Researcher: One loop aspartate on this target, DsbA from Baekduia soli, meets the backbone of several antibody residues at once.

The target sequence is: MCTGYGPRTPVDEPRTLTSAPLPGLRDDDHVRGTGELVVMYGDFSCPRCAVVALELAHGGDRVAFRHFALKARHPRAVALARAAEAAALQDAFWAFHDALFSDQGHIDDPHLWQRCATLGLDVARFDADRRSDAVARRVARDLQEGMRAGVTATPALLRPR

The starting antibody Fv is: VH: EVQLEESGGGLVTPGGSLRLSCAASGYAFGFFDMSWVRQTPEKRLEWVAFINPDGKDTSYPDTVKGRFTISRDDAKNTLYLQMSSLQSEDTAMYYCTRGGRRQGGYWGRGTTLTVSS VL: QAVVTQESALTTSPGETVTLTCRSSTGAITTSNFANWVQEKPDHLFTGLIGATSNRAAGVPVRFSGSLIGGKAALTITGAQTEDEAIYFCALRSYSYAVFGGGTKLTVL

This is the structural model for those sequences.
């Protein structure tokens, strides 16, 4: 569980915390895998999120990823979420998602551009899209919906009924 | 720059088999969904096969299911379409495509399959 | 199965605004159909223009825009140019498959 940044990064098992109905899958959710759906609220700069995301990928679970990015907890959280959404507009969400979680030590803008170029994405478009209002609204929407669903820390794993 | 180049088309008699290939460059091929789309002589476009990045999720329309198999070799940046039990209605120009729901697709120049007795 | 229907042909002039439409036999097209637009030029040159209703592909001129109008997907060319003469296909997309329309031949005179 990644509740603090900097001096403390607690490592706990993820848990489902909800006091309100989980919003159902949206047509614009990022989903991969097969089987029973798990919704993960995560932050690309959270070390525990990287562990959980890789475990879900290895197990072949059907996963929807949603952003829970708080700049106060992780300075790059919002920027990384926006970068992943910019990559999503070029149909590369999961590729960028996996690249970010596989190397959380290189999250500054030059490395984001390098990852974009390595994937063969249009870097100029990526750079424009990550600053767009549409990307900002999606990242903010996921945070707000996560808070309403009772998410207080990342990673959070929820299963819709 | 994304480039897709199809090959392997030709003339085949009904009941025959053929494998199409698509060489991909300009992007990290192993991270992307790929598809085959065909254009019939009547100029209709039809989706015929889909494969996800790890190759475990494939799908086909009923018209080709059981006769066509999509596969990929990420080490060679190559997409394949193995076609068997070919019929005259399979005559078409076959295109390799990279494109998800959110971005307009990248298309190759196509390779022609003719099924004729 | 869904049938996707487009105008068979449209004519416009350089500098004019033209809108191509795409409808589904199964009902109104929404953002959940992820409408795509593809341009075919002579000698089998296909270029993807728009994904997810309105998301312009990299390198596509800004005069091309996608939208939903009255339950139809729409491709609007604002300030058409002679090089825009082509066949335009609409496709409705799911995770894995696409259902294509019959294409609209756009003539620019």
């Amino acid at each position: 569980m990644c509740t603090g940044y900097g001096p403390r990064t607690p490592v706990d098992e993820p848990r489902t915390l909800t006091s309100a109905p989980l919003p159902g899958l949206r047509d614009d959710d990022h989903v991969r895998g097969t089987g029973e759906l798990v919704v993960m609220y995560g932050d690309f700069s959270c070390p525990r999120c990287a562990v959980v995301a890789l475990e879900l990928a290895h197990g072949g679970d059907r996963v929807a990823f949603r952003h829970f990015a708080l700049k106060a907890r992780h300075p790059r959280a919002v920027a990384l979420a926006r970068a992943a959404e910019a990559a999503a507009l070029q149909d590369a969400f999961w590729a960028f998602h996996d690249a970010l979680f596989s190397d959380q030590g290189h999250i500054d803008d030059p490395h984001l551009w390098q990852r974009c170029a390595t994937l063969g994405l249009d870097v100029a478009r990526f750079d424009a899209d990550r600053r767009s209002d549409a990307v900002a609204r999606r990242v903010a929407r996921d945070l707000q919906e996560g808070m309403r669903a009772g998410v207080t820390a990342t990673p959070a794993l929820l299963r819709p009924r | 720059e994304v480039q897709l180049e199809e090959s392997g088309g030709g003339l085949v008699t009904p009941g025959g088999s053929l494998r199409l290939s698509c060489a991909a460059s300009g992007y990290a091929f192993g991270f992307f969904d790929m598809s085959w789309v065909r254009q019939t002589p009547e100029k209709r476009l039809e989706w015929v096969a889909f494969i996800n990045p790890d190759g475990k999720d494939t799908s086909y329309p009923d018209t080709v299911k059981g006769r066509f198999t999509i596969s990929r070799d990420d080490a060679k940046n190559t997409l394949y379409l193995q076609m068997s039990s070919l019929q005259s209605e399979d005559t078409a120009m076959y295109y390799c495509t990279r494109g998800g729901r959110r971005q307009g697709g990248y298309w190759g120049r196509g390779t022609t399959l003719t099924v004729s007795s | 199965q869904a049938v996707v229907t487009q105008e068979s042909a449209l004519t416009t002039s350089p500098g004019e605004t033209v809108t191509l439409t795409c409808r589904s036999s199964t009902g109104a097209i929404t953002t959940s159909n992820f409408a795509n637009w593809v341009q075919e030029k002579p000698d089998h040159l296909f270029t993807g223009l728009i994904g997810a209703t309105s998301n312009r592909a990299a390198g596509v001129p800004v005069r091309f825009s996608g939208s939903l109008i009255g339950g139809k997907a729409a491709l609007t060319i604002t300030g058409a140019q002679t090089e825009d003469e082509a066949i335009y296909f609409c496709a409705l997309r799911s995770y894995s498959y696409a259902v294509f329309g019959g294409g609209t031949k756009l003539t620019v005179l």

How do I read what follows?

Modeller: That aspartate is Asp91. Antibody residues carry H: or L: for heavy or light, numbered sequentially along each chain, and target residues have no prefix. Structures and binding outcomes alike are computed, and none has been measured.

Researcher: L:Ala58 in CDR-L2 rests against Asp122. How does swapping it to Phe compare with the starting design?

Modeller: The mutant is predicted to bind much more weakly. Phe still lies against Asp122 but finds no additional partner, and a large greasy ring probably suits that carboxylate poorly.

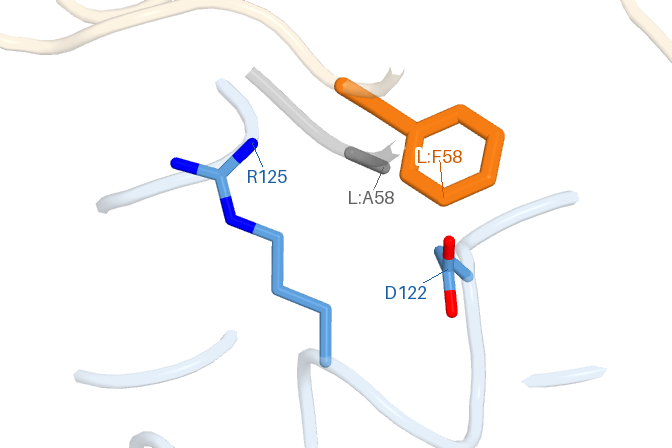
L:Ala58 to Phe near Asp122 and Arg125, with the old side chain gray, the new one orange and target residues blue. Throughout, dashed lines are the polar contacts of just the one model drawn; the text goes by what most predictions agree on, which may be fewer bonds.

Researcher: H:Gln103 in CDR-H3 contacts Gln90 and bonds to Asp91 through its backbone. Imagine Arg there: how does affinity compare?

Modeller: Predicted affinity is far lower, and no reliable pose emerges. The longer, charged side chain may fit badly with target Arg125 nearby.

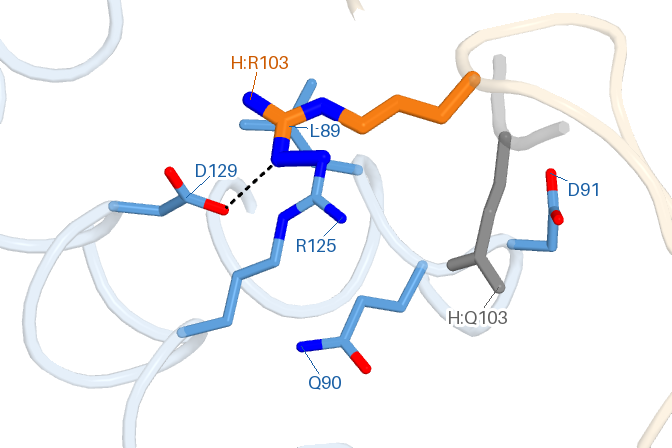
H:Gln103 to Arg, with Leu89, Gln90, Asp91, Arg125 and Asp129.

Researcher: H:Gly99, in the same loop, only grazes Asp91. Is swapping it to Asn likely to hurt?

Modeller: Yes, predicted binding weakens. Asn makes no lasting contact and the antibody docks differently. The loop may need glycine's small size or flexibility.

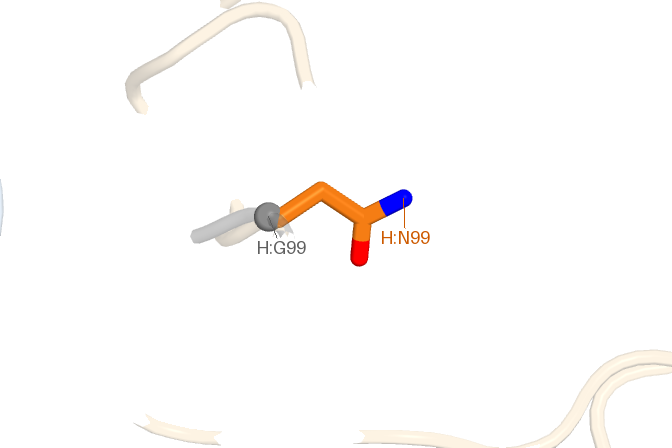
Close-up of H:Gly99 to Asn.

Researcher: L:Arg56 in CDR-L2 hydrogen-bonds to Arg125 through its backbone. Does Tyr there hold the target more firmly?

Modeller: No, far less firmly in the prediction. The pose changes and Tyr has no steady partner. Since the original bond uses the backbone, the contacts don't explain why the side chain matters.

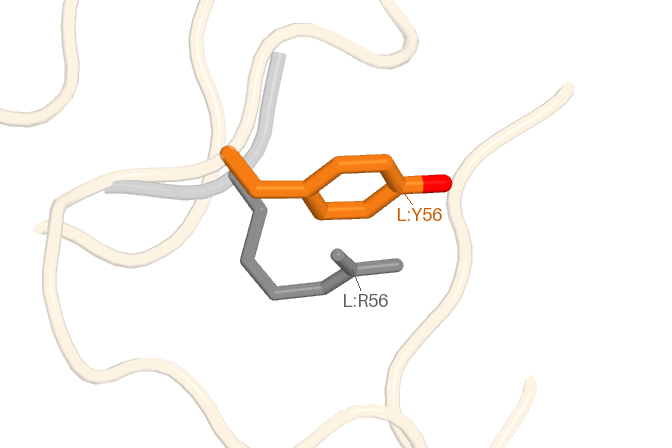
Close-up of L:Arg56 to Tyr.

Researcher: H:Gly100 supplies another CDR-H3 backbone bond to Asp91. What's the verdict on Lys?

Modeller: Strongly unfavourable for predicted binding, with no dependable pose. Lysine beside aspartate sounds attractive, but a backbone this close to the target may leave no room for it.

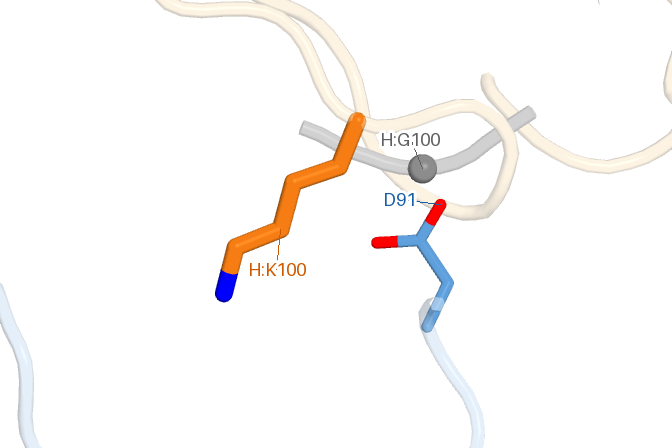
H:Gly100 to Lys beside Asp91.

Researcher: H:Ala28 in CDR-H1 nestles against Leu119, and their backbones share a hydrogen bond. How does the Ile mutant bind?

Modeller: More weakly, by prediction. Ile touches Thr118 and Leu119, but the backbone bond disappears and H:Phe32 loses Leu121. The branched side chain probably pushes the loop off the helix.

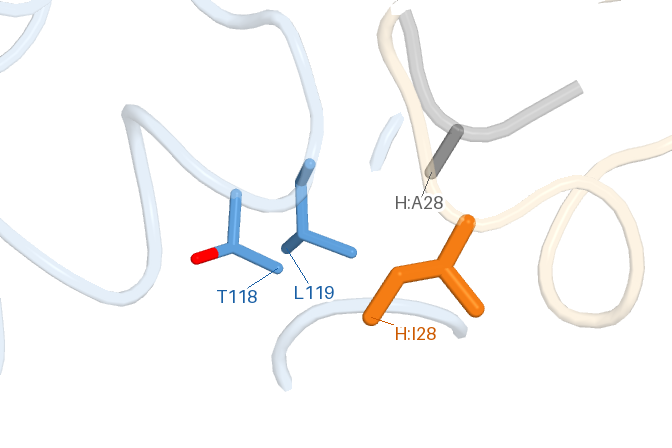
H:Ala28 to Ile beside Thr118 and Leu119.

Researcher: H:Phe32, also in CDR-H1, lies on Ala92 and Leu121. Suppose only that changes, to Glu?

Modeller: Expected affinity falls sharply, and the complex has no convincing pose. The likely cost is putting a carboxylate on a hydrophobic patch, close to the negative Asp91.

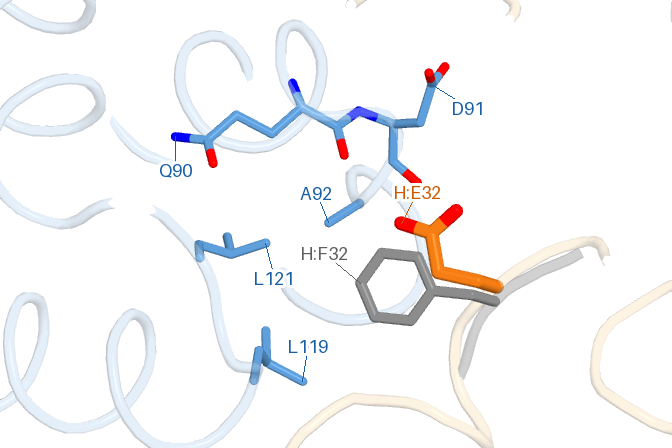
H:Phe32 to Glu, with Gln90, Asp91, Ala92, Leu119 and Leu121.

Researcher: L:Ser32 in CDR-L1 sits against Asp27. Would swapping it to Gly harm the interaction?

Modeller: No, it is predicted to help, and this mutant becomes the current lead. Gly hardly reaches Asp27, so the gain may come from relieved crowding or a more adaptable loop.

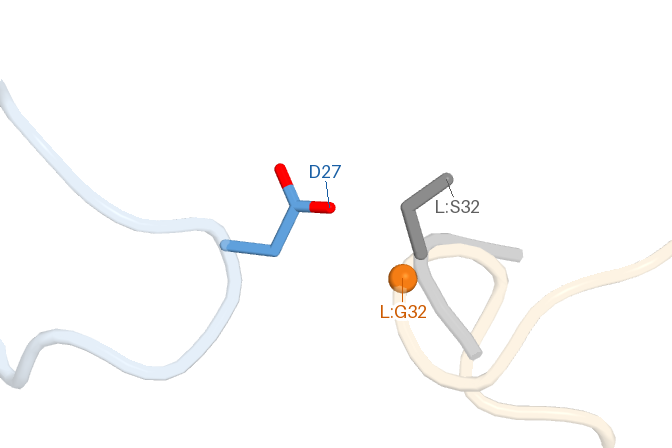
L:Ser32 to Gly beside Asp27.

Researcher: With L:Gly32 in place, take H:Gly100 to Lys again, where the backbone bonds to Asp91. Is the target held more firmly than by the current lead?

Modeller: No, the modelled hold is far weaker, again without a trustworthy pose. That fits a local shortage of space, which a light-chain swap would not relieve.

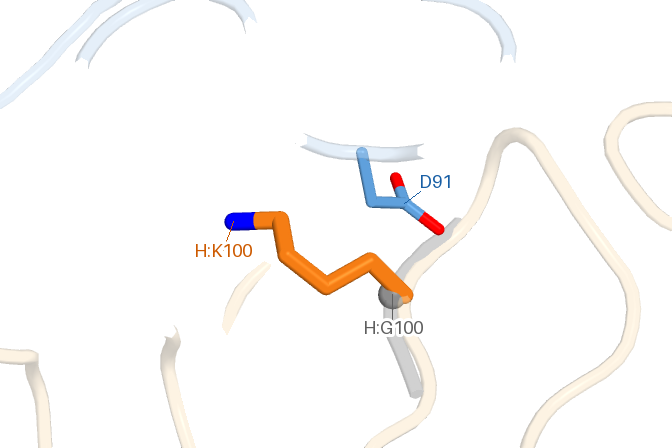
H:Gly100 to Lys in the L:Gly32 background, beside Asp91.

Researcher: Back to L:Arg56 and its backbone bond to Arg125. What's the verdict on Phe?

Modeller: Very unfavourable, with much weaker predicted binding. The antibody shifts and Phe keeps no stable contact. Tyr behaves similarly, so its hydroxyl is unlikely to be the problem; either ring may disturb this loop.

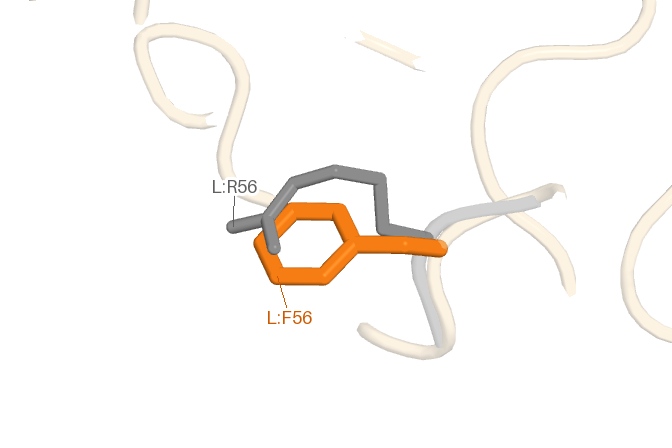
Close-up of L:Arg56 to Phe.

Researcher: H:Asp57 in CDR-H2 just brushes Thr34. How does the Ala mutant compare with the current lead?

Modeller: It is computed to bind far more weakly. The pose differs, and Ala has no consistent target contact. Losing so faint a touch doesn't explain a drop that large.

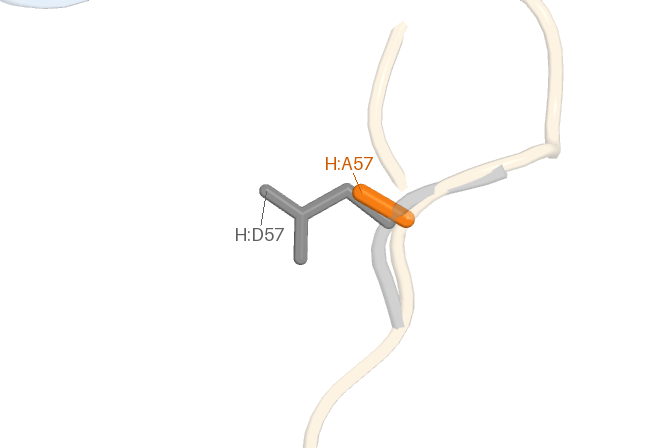
Close-up of H:Asp57 to Ala.

Researcher: L:Gly32 is barely in reach of Asp27. What happens to affinity with Thr there?

Modeller: It is predicted to be lower. Thr restores the contact with Asp27 that Ser makes, yet both trail Gly, which suggests this position is better without a side chain.

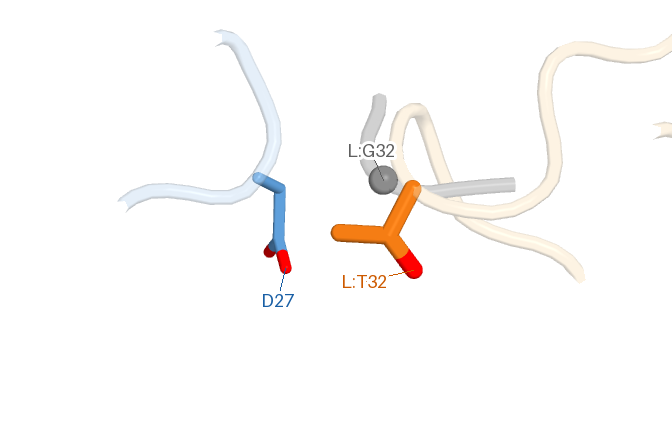
L:Gly32 to Thr beside Asp27.

Researcher: Now a pair: H:Phe31 to Lys in CDR-H1, and L:Tyr95 to Arg in CDR-L3. The Phe covers Ala95 and Leu119, while the Tyr has no regular partner. Is that likely to hurt?

Modeller: No, the prediction is that it helps, and both swaps join the current lead. H:Lys31 keeps both contacts, presumably through its hydrocarbon stem. L:Arg95 hydrogen-bonds to the backbone of Val31, and L:Phe34 gains contact with Asp28. Positive charge may suit the acidic stretch from Asp27 to Asp29, but neither swap can be credited alone.

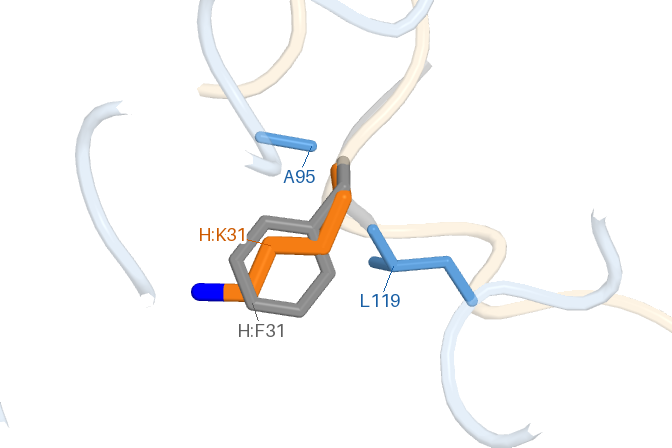
H:Phe31 to Lys, one swap of the pair, with Ala95 and Leu119.

Researcher: Next, H:Ala28 to Thr with L:Arg56 to Lys. The Ala packs against and bonds to Leu119, and the Arg backbone bonds to Arg125. Does this mutant grip more firmly?

Modeller: No, predicted binding is far weaker, and no pose is well supported. Thr is branched like Ile and might displace CDR-H1, while Lys keeps the charge but lacks arginine's guanidinium group. Either or both could be responsible.

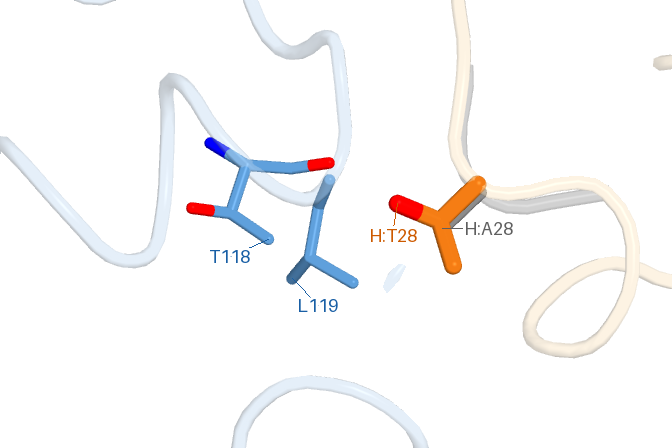
H:Ala28 to Thr, one swap of the pair, with Thr118 and Leu119.

Researcher: H:Arg102 in CDR-H3 bonds to the backbone of Asp28, touches Leu89 and lies near the like-charged Arg138. Its own backbone bonds to Asp91. What's the verdict on Tyr?

Modeller: Favourable: predicted binding improves, and the swap is kept. Tyr gives up the Asp28 bond but packs against Ala88, Leu89 and Asp91, retaining the backbone bond. H:Gln103 gains a hydrogen bond to the Leu89 backbone, and L:Asn55 now packs against Leu89 too. A neutral ring probably covers this helix better while removing repulsion from Arg138.

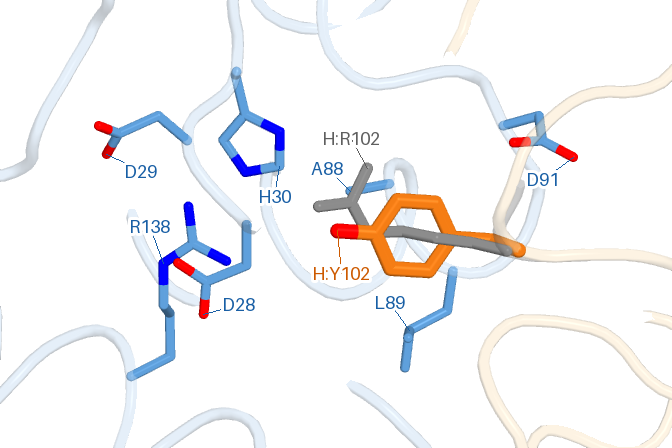
H:Arg102 to Tyr, with Asp28, Asp29, His30, Ala88, Leu89, Asp91 and Arg138.

Researcher: Which design is best overall?

Modeller: The one combining L:Gly32, H:Lys31, L:Arg95 and H:Tyr102. It is predicted to bind far better than the starting design, with a confidently modelled interface.

Its sequence is: VH: EVQLEESGGGLVTPGGSLRLSCAASGYAFGKFDMSWVRQTPEKRLEWVAFINPDGKDTSYPDTVKGRFTISRDDAKNTLYLQMSSLQSEDTAMYYCTRGGRYQGGYWGRGTTLTVSS VL: QAVVTQESALTTSPGETVTLTCRSSTGAITTGNFANWVQEKPDHLFTGLIGATSNRAAGVPVRFSGSLIGGKAALTITGAQTEDEAIYFCALRSRSYAVFGGGTKLTVL

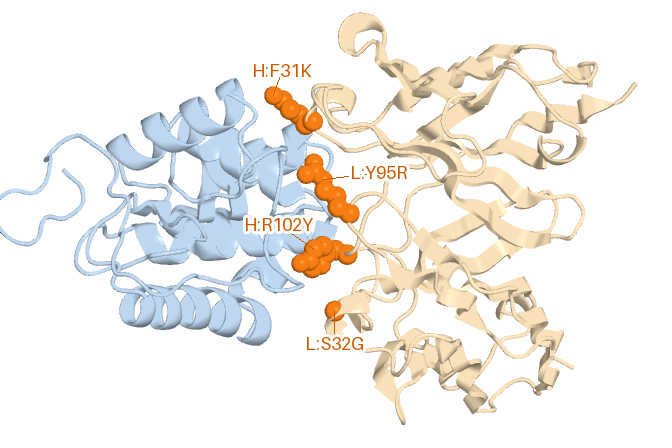
The final complex, with the target pale blue, the antibody pale orange and side chains that differ from the start as orange spheres.

Researcher: So what does this target want from a binder?

Modeller: The predictions favour a CDR-H3 that grips Asp91 through the backbone of residues H:100 to H:103. They favour Gly at H:99 and H:100, an aromatic ring at H:102 over Ala88 and Leu89, and Gln at H:103.

The hydrophobic patch suits a small H:Ala28 and the long stem of H:Lys31 against Leu119, with H:Phe32 on Ala92 and Leu121. Along the acidic loop, H:Arg101 bonds to the backbone of Asp27 and Asp29, L:Arg95 bonds to that of Val31, and L:Phe34 provides packing, with Gly preferred at L:32. L:Asn55 and the L:Arg56 backbone hold Arg125.

The predictions argue against added bulk at H:28, H:99, H:100 or L:58, an acid at H:32, Arg at H:103 and aromatics at L:56. They also favour keeping H:Asp57, however little of the target it touches.